# Substitutions in a minibinder against a YhcH/YjgK/YiaL family protein

The target is a YhcH/YjgK/YiaL family protein from the bacterium Endozoicomonas. The sequence used here may represent one domain of the protein.

Target sequence: MIFDHISNKEKYRGLPWLYGALEAMAPVTSETFEPGQIVIDEKTLFLNCNAYNSKLESDCFFESHKEYIDVHLMISGEEVIGHNEESLLEVTKAYDAEGDAILYQGNIQTQFVLKAGWFAVFLPGEPHLVGLQCGDDSVPVKKIVAKVAGRLASL

The binder is a minibinder of 78 residues.

Starting design: QIIRLKKFEKDENGNYLVELRSLDKDSATRPFEFDKDANRVDTKYKDKVTAEKDGDFLVIKLEDEDGEVYNFVIKLLK

The predicted pose of the binder on its target:
Amino acid sequence: MIFDHISNKEKYRGLPWLYGALEAMAPVTSETFEPGQIVIDEKTLFLNCNAYNSKLESDCFFESHKEYIDVHLMISGEEVIGHNEESLLEVTKAYDAEGDAILYQGNIQTQFVLKAGWFAVFLPGEPHLVGLQCGDDSVPVKKIVAKVAGRLASL
Amino acid sequence: QIIRLKKFEKDENGNYLVELRSLDKDSATRPFEFDKDANRVDTKYKDKVTAEKDGDFLVIKLEDEDGEVYNFVIKLLK
């Protein structure tokens, strides 16, 4: 797991798969953001541009991926992201290859606030919970999730 | 609504096949076809879908029944 600010993008030049994802997302602003997808390479790098409202913990769940690395960049708004170890979570849905996801339920061991300009990286097999509201109020969120082919992190 | 690009292909005639699917409305994948000039040529589905070329990209816009617009920006391989 990596958590950093987009202004520090240049220190990741030694990780081409991460640097490439950060370069693709960095030009997007709140004003230029459009819901949908940006496909740089269908198999190795695409961006899911998601607009939603943050939600209550009872509406959140953990997930992990097998095929893709997640790079989450907040463009506008904020959410709490939760992390825990897979062995400490209960699988609620077995791996779905179409969605590239295992779903879980369990406790948040570590959490942080993903604010505009911040990014978080989850490698394949790293469970994460996203979209949690920071307090009593649901807020609008514009977030990009770059999907990077997981094999690139092993090179 | 969450809508995803499920398939993108260019055929031997230069036409684009684009398959879109809603993930939050357990719906079937829907194919759309555009000619080499990005004019829509499929006729089976009444969905509001348009395309245009913008430099190295094909830009596809889908408007859902509530008026929300989704953009699918695809880098065209040389």
């Amino acid at each position: 797991m990596i958590f950093d600010h987009i202004s520090n993008k240049e220190k990741y030049r030694g990780l081409p798969w991460l640097y490439g994802a950060l370069e693709a997302m960095a030009p997007v602003t709140s004003e230029t953001f459009e819901p949908g997808q940006i496909v740089i390479d269908e198999k190795t790098l695409f961006l899911n541009c998601n607009a939603y409202n943050s939600k209550l913990e009872s509406d959140c769940f953990f997930e992990s991926h097998k095929e893709y690395i997640d790079v989450h960049l907040m463009i506008s708004g904020e959410e709490v992201i939760g992390h825990n170890e897979e062995s400490l979570l209960e699988v609620t849905k077995a791996y779905d290859a179409e969605g590239d996801a295992i779903l879980y339920q369990g406790n948040i061991q570590t959490q942080f606030v993903l604010k505009a300009g911040w990014f978080a990286v989850f490698l394949p097999g790293e469970p994460h919970l996203v979209g949690l509201q920071c307090g009593d109020d649901s807020v609008p969120v514009k977030k990009i999730v770059a999907k990077v082919a997981g094999r690139l992190a092993s090179l | 609504q969450i809508i995803r690009l499920k398939k993108f292909e260019k055929d031997e005639n230069g036409n684009y096949l684009v398959e879109l699917r809603s993930l939050d409305k357990d719906s079937a994948t829907r194919p759309f076809e555009f000619d080499k000039d990005a004019n829509r040529v499929d006729t089976k589905y009444k969905d509001k879908v348009t395309a245009e070329k913008d430099g190295d990209f094909l830009v596809i816009k889908l408007e859902d029944e509530d008026g929300e617009v989704y953009n699918f920006v695809i880098k065209l391989l040389k």

The site centers on a target strand made of Q37, I38, V39 and I40. Around it lie the strand residues N48 and N50 and the loop residues E34, P35, G36, E42 and E98. Every structure and outcome described here is computed, and none is measured.

In the starting model, the binder's sixth strand runs alongside this target strand, joined to it by backbone hydrogen bonds from N71, V73 and K75. The binder's first strand also reaches the site through R4, L5 and K6, while binder R21 forms a salt bridge with target E98. Each mutant is made from the best design so far, called the incumbent, and is compared with it.

## F8W

F8W, in the binder's first strand, is strongly disfavored by the calculation. The original phenylalanine only grazes target E42, and with tryptophan the binder has no reliable placement on the target. The larger ring may be hard to accommodate, but so marginal a contact does not explain so large a loss.

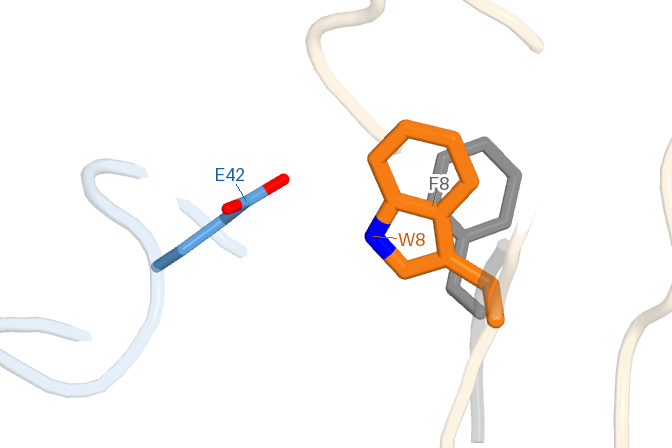
F8W is shown near target E42, with the old side chain in gray, the new one in orange and target residues in blue. Throughout, dashed lines are the polar contacts of just the one model drawn; the text goes by what most predictions agree on, which may be fewer bonds.

## N71Y

For N71Y, in the sixth strand, the predicted effect is strongly negative. The asparagine rests against target E34, and its backbone hydrogen-bonds with target P35 and Q37. The mutant yields no dependable model of the complex. Tyrosine has the same backbone groups, so a plausible inference is that its bulky ring suits this spot less well than a compact amide.

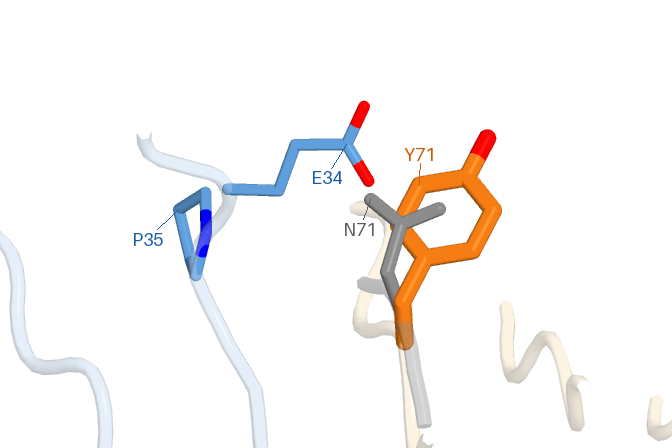
Binder substitution N71Y is drawn with target E34 and P35.

## K75L

The K75L mutant underperforms in silico by a wide margin. Binder K75, further along the sixth strand, makes backbone hydrogen bonds with target V39. Leucine could in principle do the same, yet the binder's position becomes uncertain. The backbone contact does not account for this, though losing a positive charge at an acidic site may contribute.

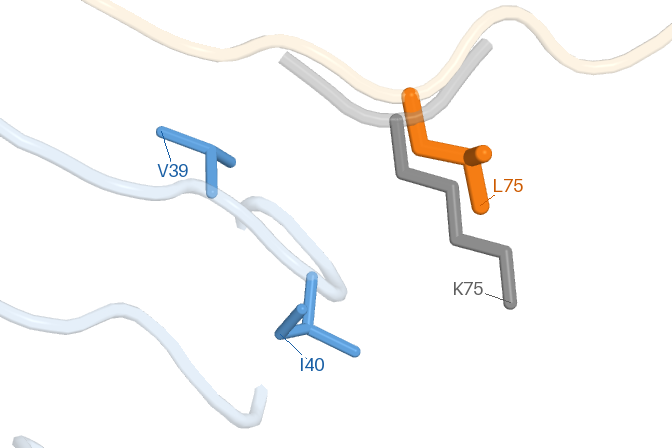
K75L is superimposed on the earlier design's pose, beside target V39 and I40.

## R4F

The calculation heavily disfavors R4F. In the incumbent, this first-strand arginine lies against target Q37 and N48, whereas the mutant has no trustworthy bound arrangement. Both target side chains are polar amides. A long, flexible residue with hydrogen-bond donors probably suits them better than a rigid, nonpolar ring.

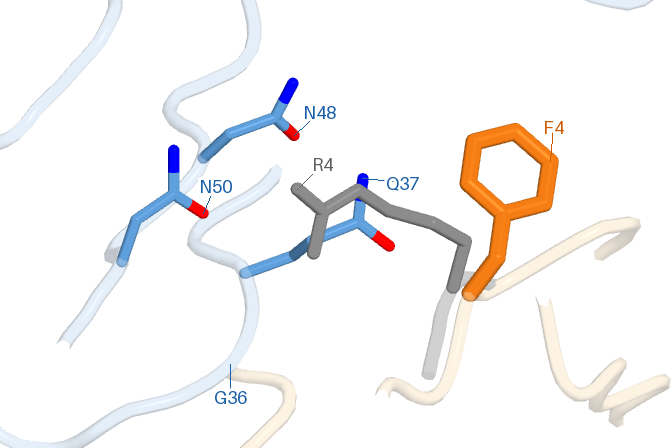
R4F appears overlaid on the earlier design's pose, with target G36, Q37, N48 and N50.

## K6R

K6R has a negative predicted effect. The first-strand lysine forms a salt bridge with target E98, and although arginine keeps the charge, the mutant cannot be placed with confidence. Its broad guanidinium group may fit differently from lysine's small amino group. A substitution that is conservative in charge need not be conservative in shape.

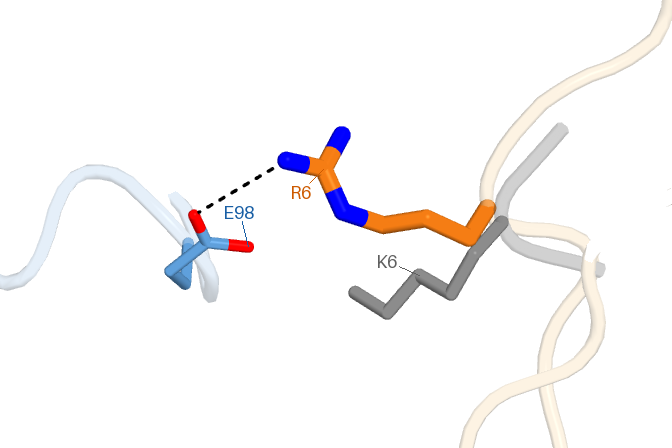
A close-up shows K6R alongside target E98.

## V73D

V73D, in the sixth strand, is favored by the calculation. Like valine, aspartate makes backbone hydrogen bonds with target Q37 and V39 and sits against target I38. It also brings a negative charge close to target E34, which would normally be a liability. Elsewhere, binder F57 in the fifth strand and K75 both gain contact with target I40.

The benefit may therefore come from removing valine. Valine is beta-branched, meaning that its side chain forks right next to the backbone, and that bulk may keep the binder from settling against I40. The D73 mutant becomes the incumbent.

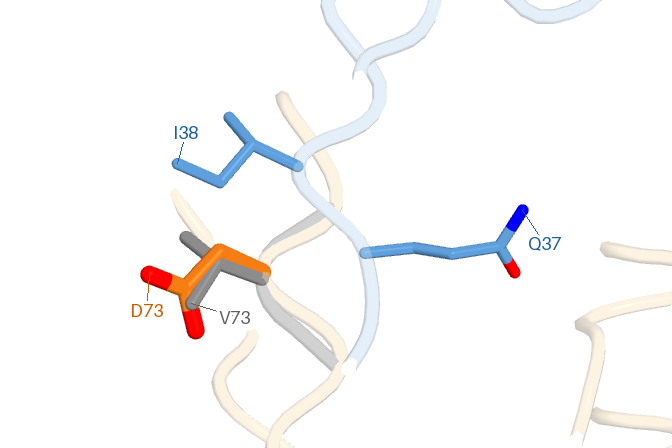
V73D is pictured with target Q37 and I38.

## F8N

With F8N, the predicted outcome is much worse. In the current incumbent, binder F8 hydrogen-bonds to target E42 through the backbone, while the mutant has no well-defined placement. A smaller polar residue thus fares poorly here, as the larger tryptophan does. Phenylalanine may support the binder's own fold, but the interface contacts leave the cause open.

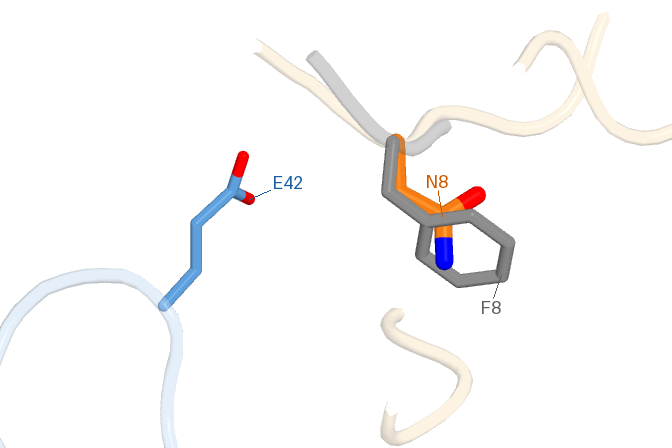
F8N is laid over the earlier design's pose, next to target E42.

## F72S

F72S falls far behind the incumbent in silico. The phenylalanine, in the sixth strand, lies against target Q37, and with serine no convincing complex emerges. An aromatic ring offers a broad surface to a glutamine side chain, and serine is too small to replace it. Loss of that surface is a likely contributor.

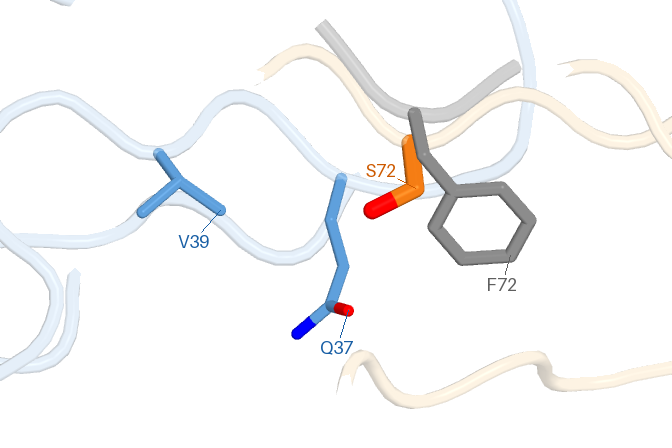
F72S is mapped onto the earlier design's pose, with target Q37 and V39.

## N71D

The predicted effect of N71D is large and negative. In this incumbent, binder N71 both touches and hydrogen-bonds to target E34, while keeping its backbone bonds to target P35 and Q37. The mutant gives no reliable binding geometry.

Aspartate has almost the same shape as asparagine, but it exchanges a hydrogen-bond donor for a negative charge, which should repel E34. Taken with N71Y, this suggests that the position needs a side chain that is both compact and able to donate a hydrogen bond.

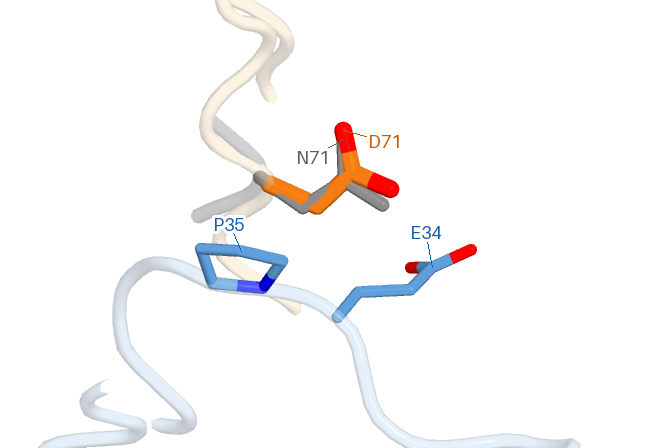
N71D is shown on the earlier design's pose, beside target E34 and P35.

## D73A

The D73A mutant outperforms the incumbent in silico. Alanine preserves the backbone hydrogen bonds with target Q37 and V39 and the contact with target I38, while removing the negative charge near target E34. Binder K61, in the fifth strand, now forms a salt bridge with E34.

Alanine seems to keep the advantage of having no beta branch without the electrostatic cost of aspartate. A substitution that improves a design can therefore still leave room for a better residue at the same position. A73 is carried forward.

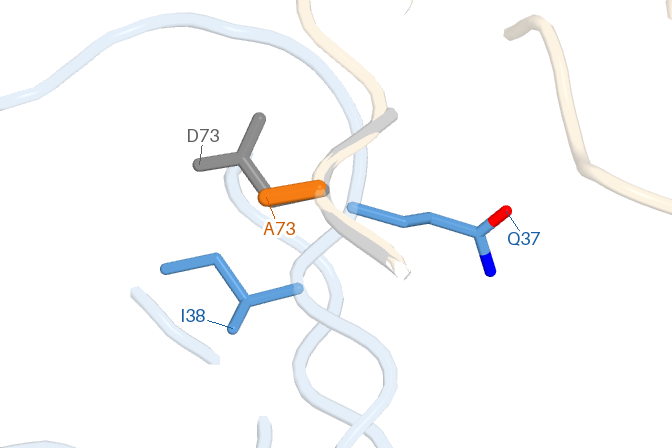
The close-up of D73A includes target Q37 and I38.

## Y70W

The predicted effect of Y70W is positive. This sixth-strand position lies against target P35 both before and after the substitution. Proline rings stack well on aromatic faces, and tryptophan's larger face may cover P35 more fully. That remains an inference, since the contact partner is unchanged. W70 joins A73 in the incumbent.

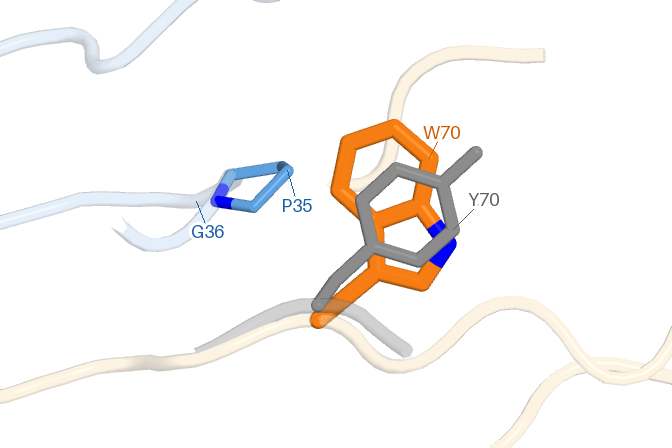
Y70W is displayed with target P35 and G36.

## A73V

A73V, which restores the starting residue, is disfavored by the calculation. Valine retains alanine's backbone bonds to target Q37 and V39 and its contact with target I38, but binder F57 loses touch with target I40. This is the same contact that appears when valine is first replaced, which supports the idea that a side chain at 73 can affect packing elsewhere in the interface.

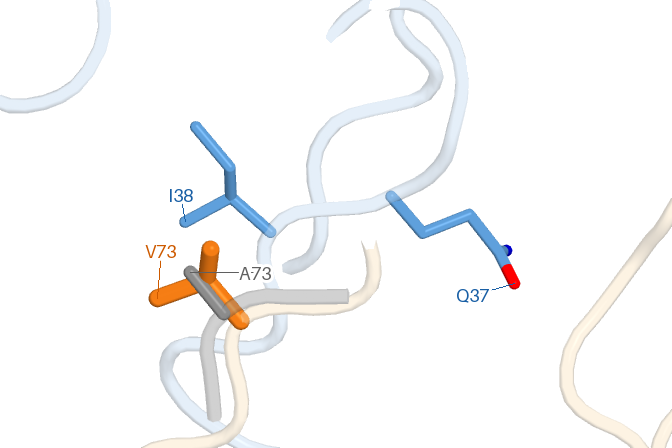
A73V is seen together with target Q37 and I38.

## R4N

R4N underperforms badly in silico. In the incumbent, binder R4 lies along target Q37 and N48 and also hydrogen-bonds to target N50. With asparagine, the prediction does not settle on a credible complex. Asparagine can donate hydrogen bonds but is much shorter and uncharged, so polarity alone appears insufficient here.

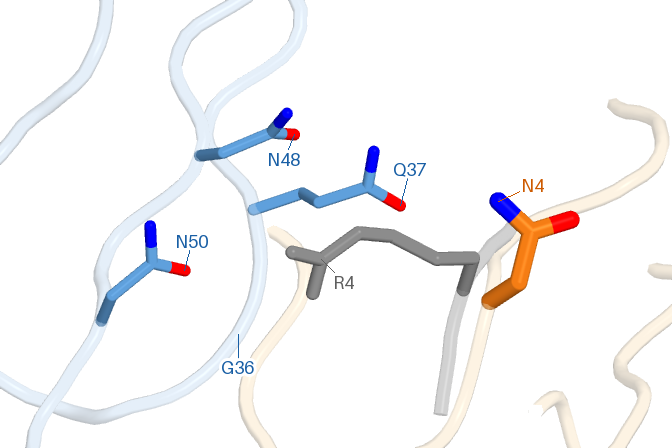
R4N is superimposed on the earlier design's pose, among target G36, Q37, N48 and N50.

## A73I

For A73I, the predicted effect is negative. The backbone pairing with target Q37 and V39 persists, as does the contact with target I38, but binder F57 again parts from target I40. Isoleucine shares valine's beta branch and produces the same pattern. Beta-branched residues generally suit strands, yet this interface seems to override that tendency.

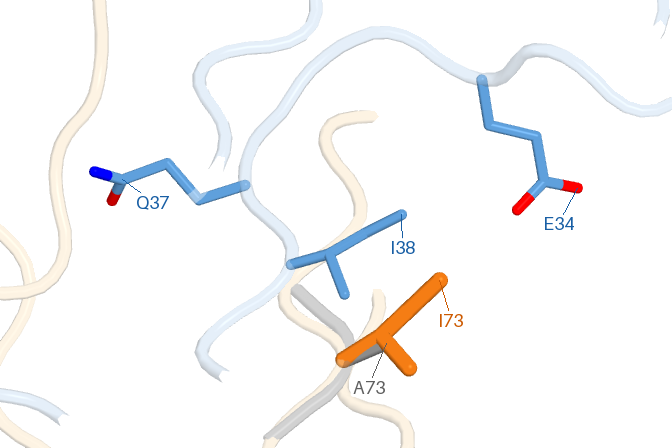
A73I is drawn near target E34, Q37 and I38.

## A73F

The calculation finds A73F about neutral. Phenylalanine keeps the backbone bonds to target Q37 and V39 and the contact with target I38, and it also reaches target E34. In exchange, binder K61 loses its salt bridge with E34, and binder I74 loses contact with target V39. These gains and losses may roughly cancel.

Phenylalanine is large but has no beta branch, and the contact between binder F57 and target I40 survives. Branching therefore explains the results for valine and isoleucine better than size does. The incumbent keeps A73.

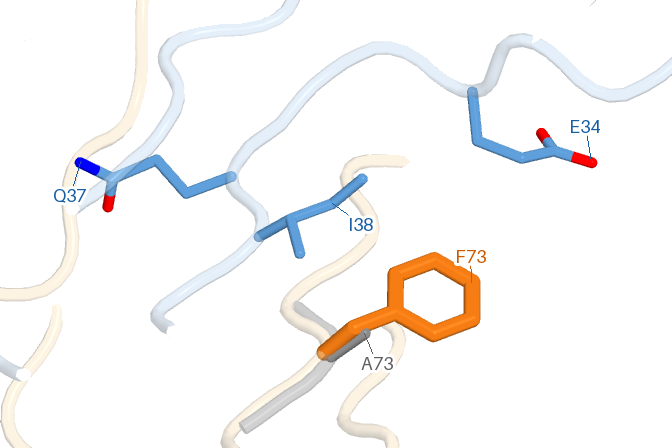
This view shows A73F with target E34, Q37 and I38.

## R4A

R4A is sharply disfavored by the calculation. Alanine has neither the length to lie along target Q37 and N48 nor a side-chain donor for target N50, and the mutant's placement is unreliable. With aromatic, short polar and minimal replacements all faring poorly, arginine's combination of reach, hydrogen bonding and charge appears to matter, although these mutants do not separate the contributions.

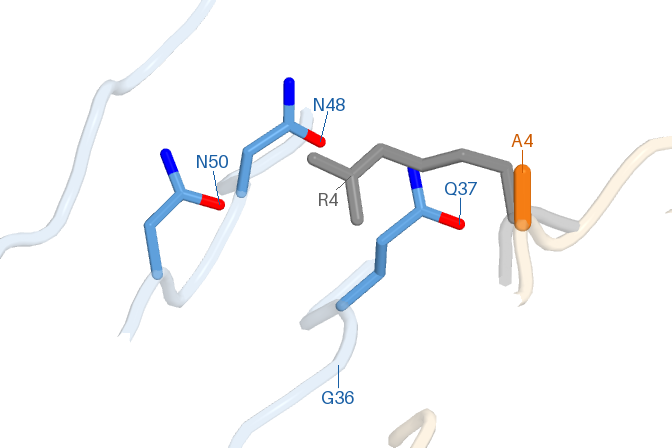
R4A is overlaid on the earlier design's pose, with target G36, Q37, N48 and N50.

## The resulting design

The best design overall differs from the start by Y70W/V73A, with alanine reached by way of aspartate. It far outperforms the starting design in silico, and its interface is predicted with confidence.

Final design: QIIRLKKFEKDENGNYLVELRSLDKDSATRPFEFDKDANRVDTKYKDKVTAEKDGDFLVIKLEDEDGEVWNFAIKLLK

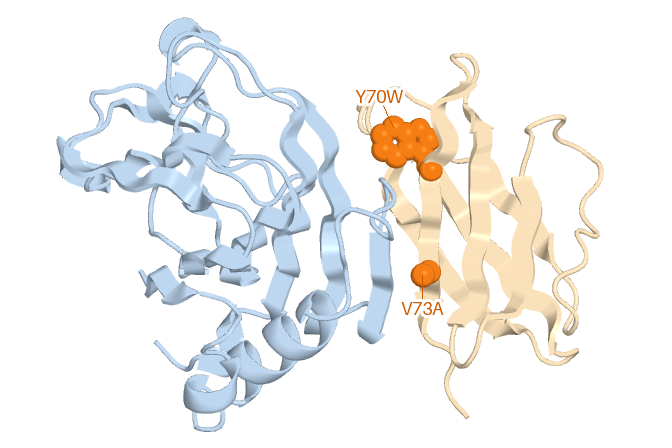
The whole final complex is shown with the target in pale blue, the binder in pale orange and the side chains that differ from the start as orange spheres.

## What this target wants from a binder

The predictions favor a binder strand that pairs with the target backbone at P35, Q37 and V39, here through binder positions 71, 73 and 75. Along that strand, they favor a broad aromatic at 70 against target P35, a compact hydrogen-bond donor at 71 for target E34, and phenylalanine at 72 against target Q37. Position 73, beside target I38, does best without a beta branch or a negative charge: alanine works, and phenylalanine does about as well. Binder I74 meets target V39, while F57 and K75 meet target I40.

Around that strand, the predictions favor arginine at 4, where it spans target Q37, N48 and N50, next to a backbone bond from binder L5 to Q37. Basic residues complement the acidic loops, with binder K61 facing target E34 and binder R21 facing target E98. F8 and K6 are best retained on this evidence, even though neither is among the main contacts of the final model.

The calculations argue against acidic side chains near target E34, valine or isoleucine at 73, tyrosine at 71, serine at 72, leucine at 75, and shorter or nonpolar replacements for binder R4.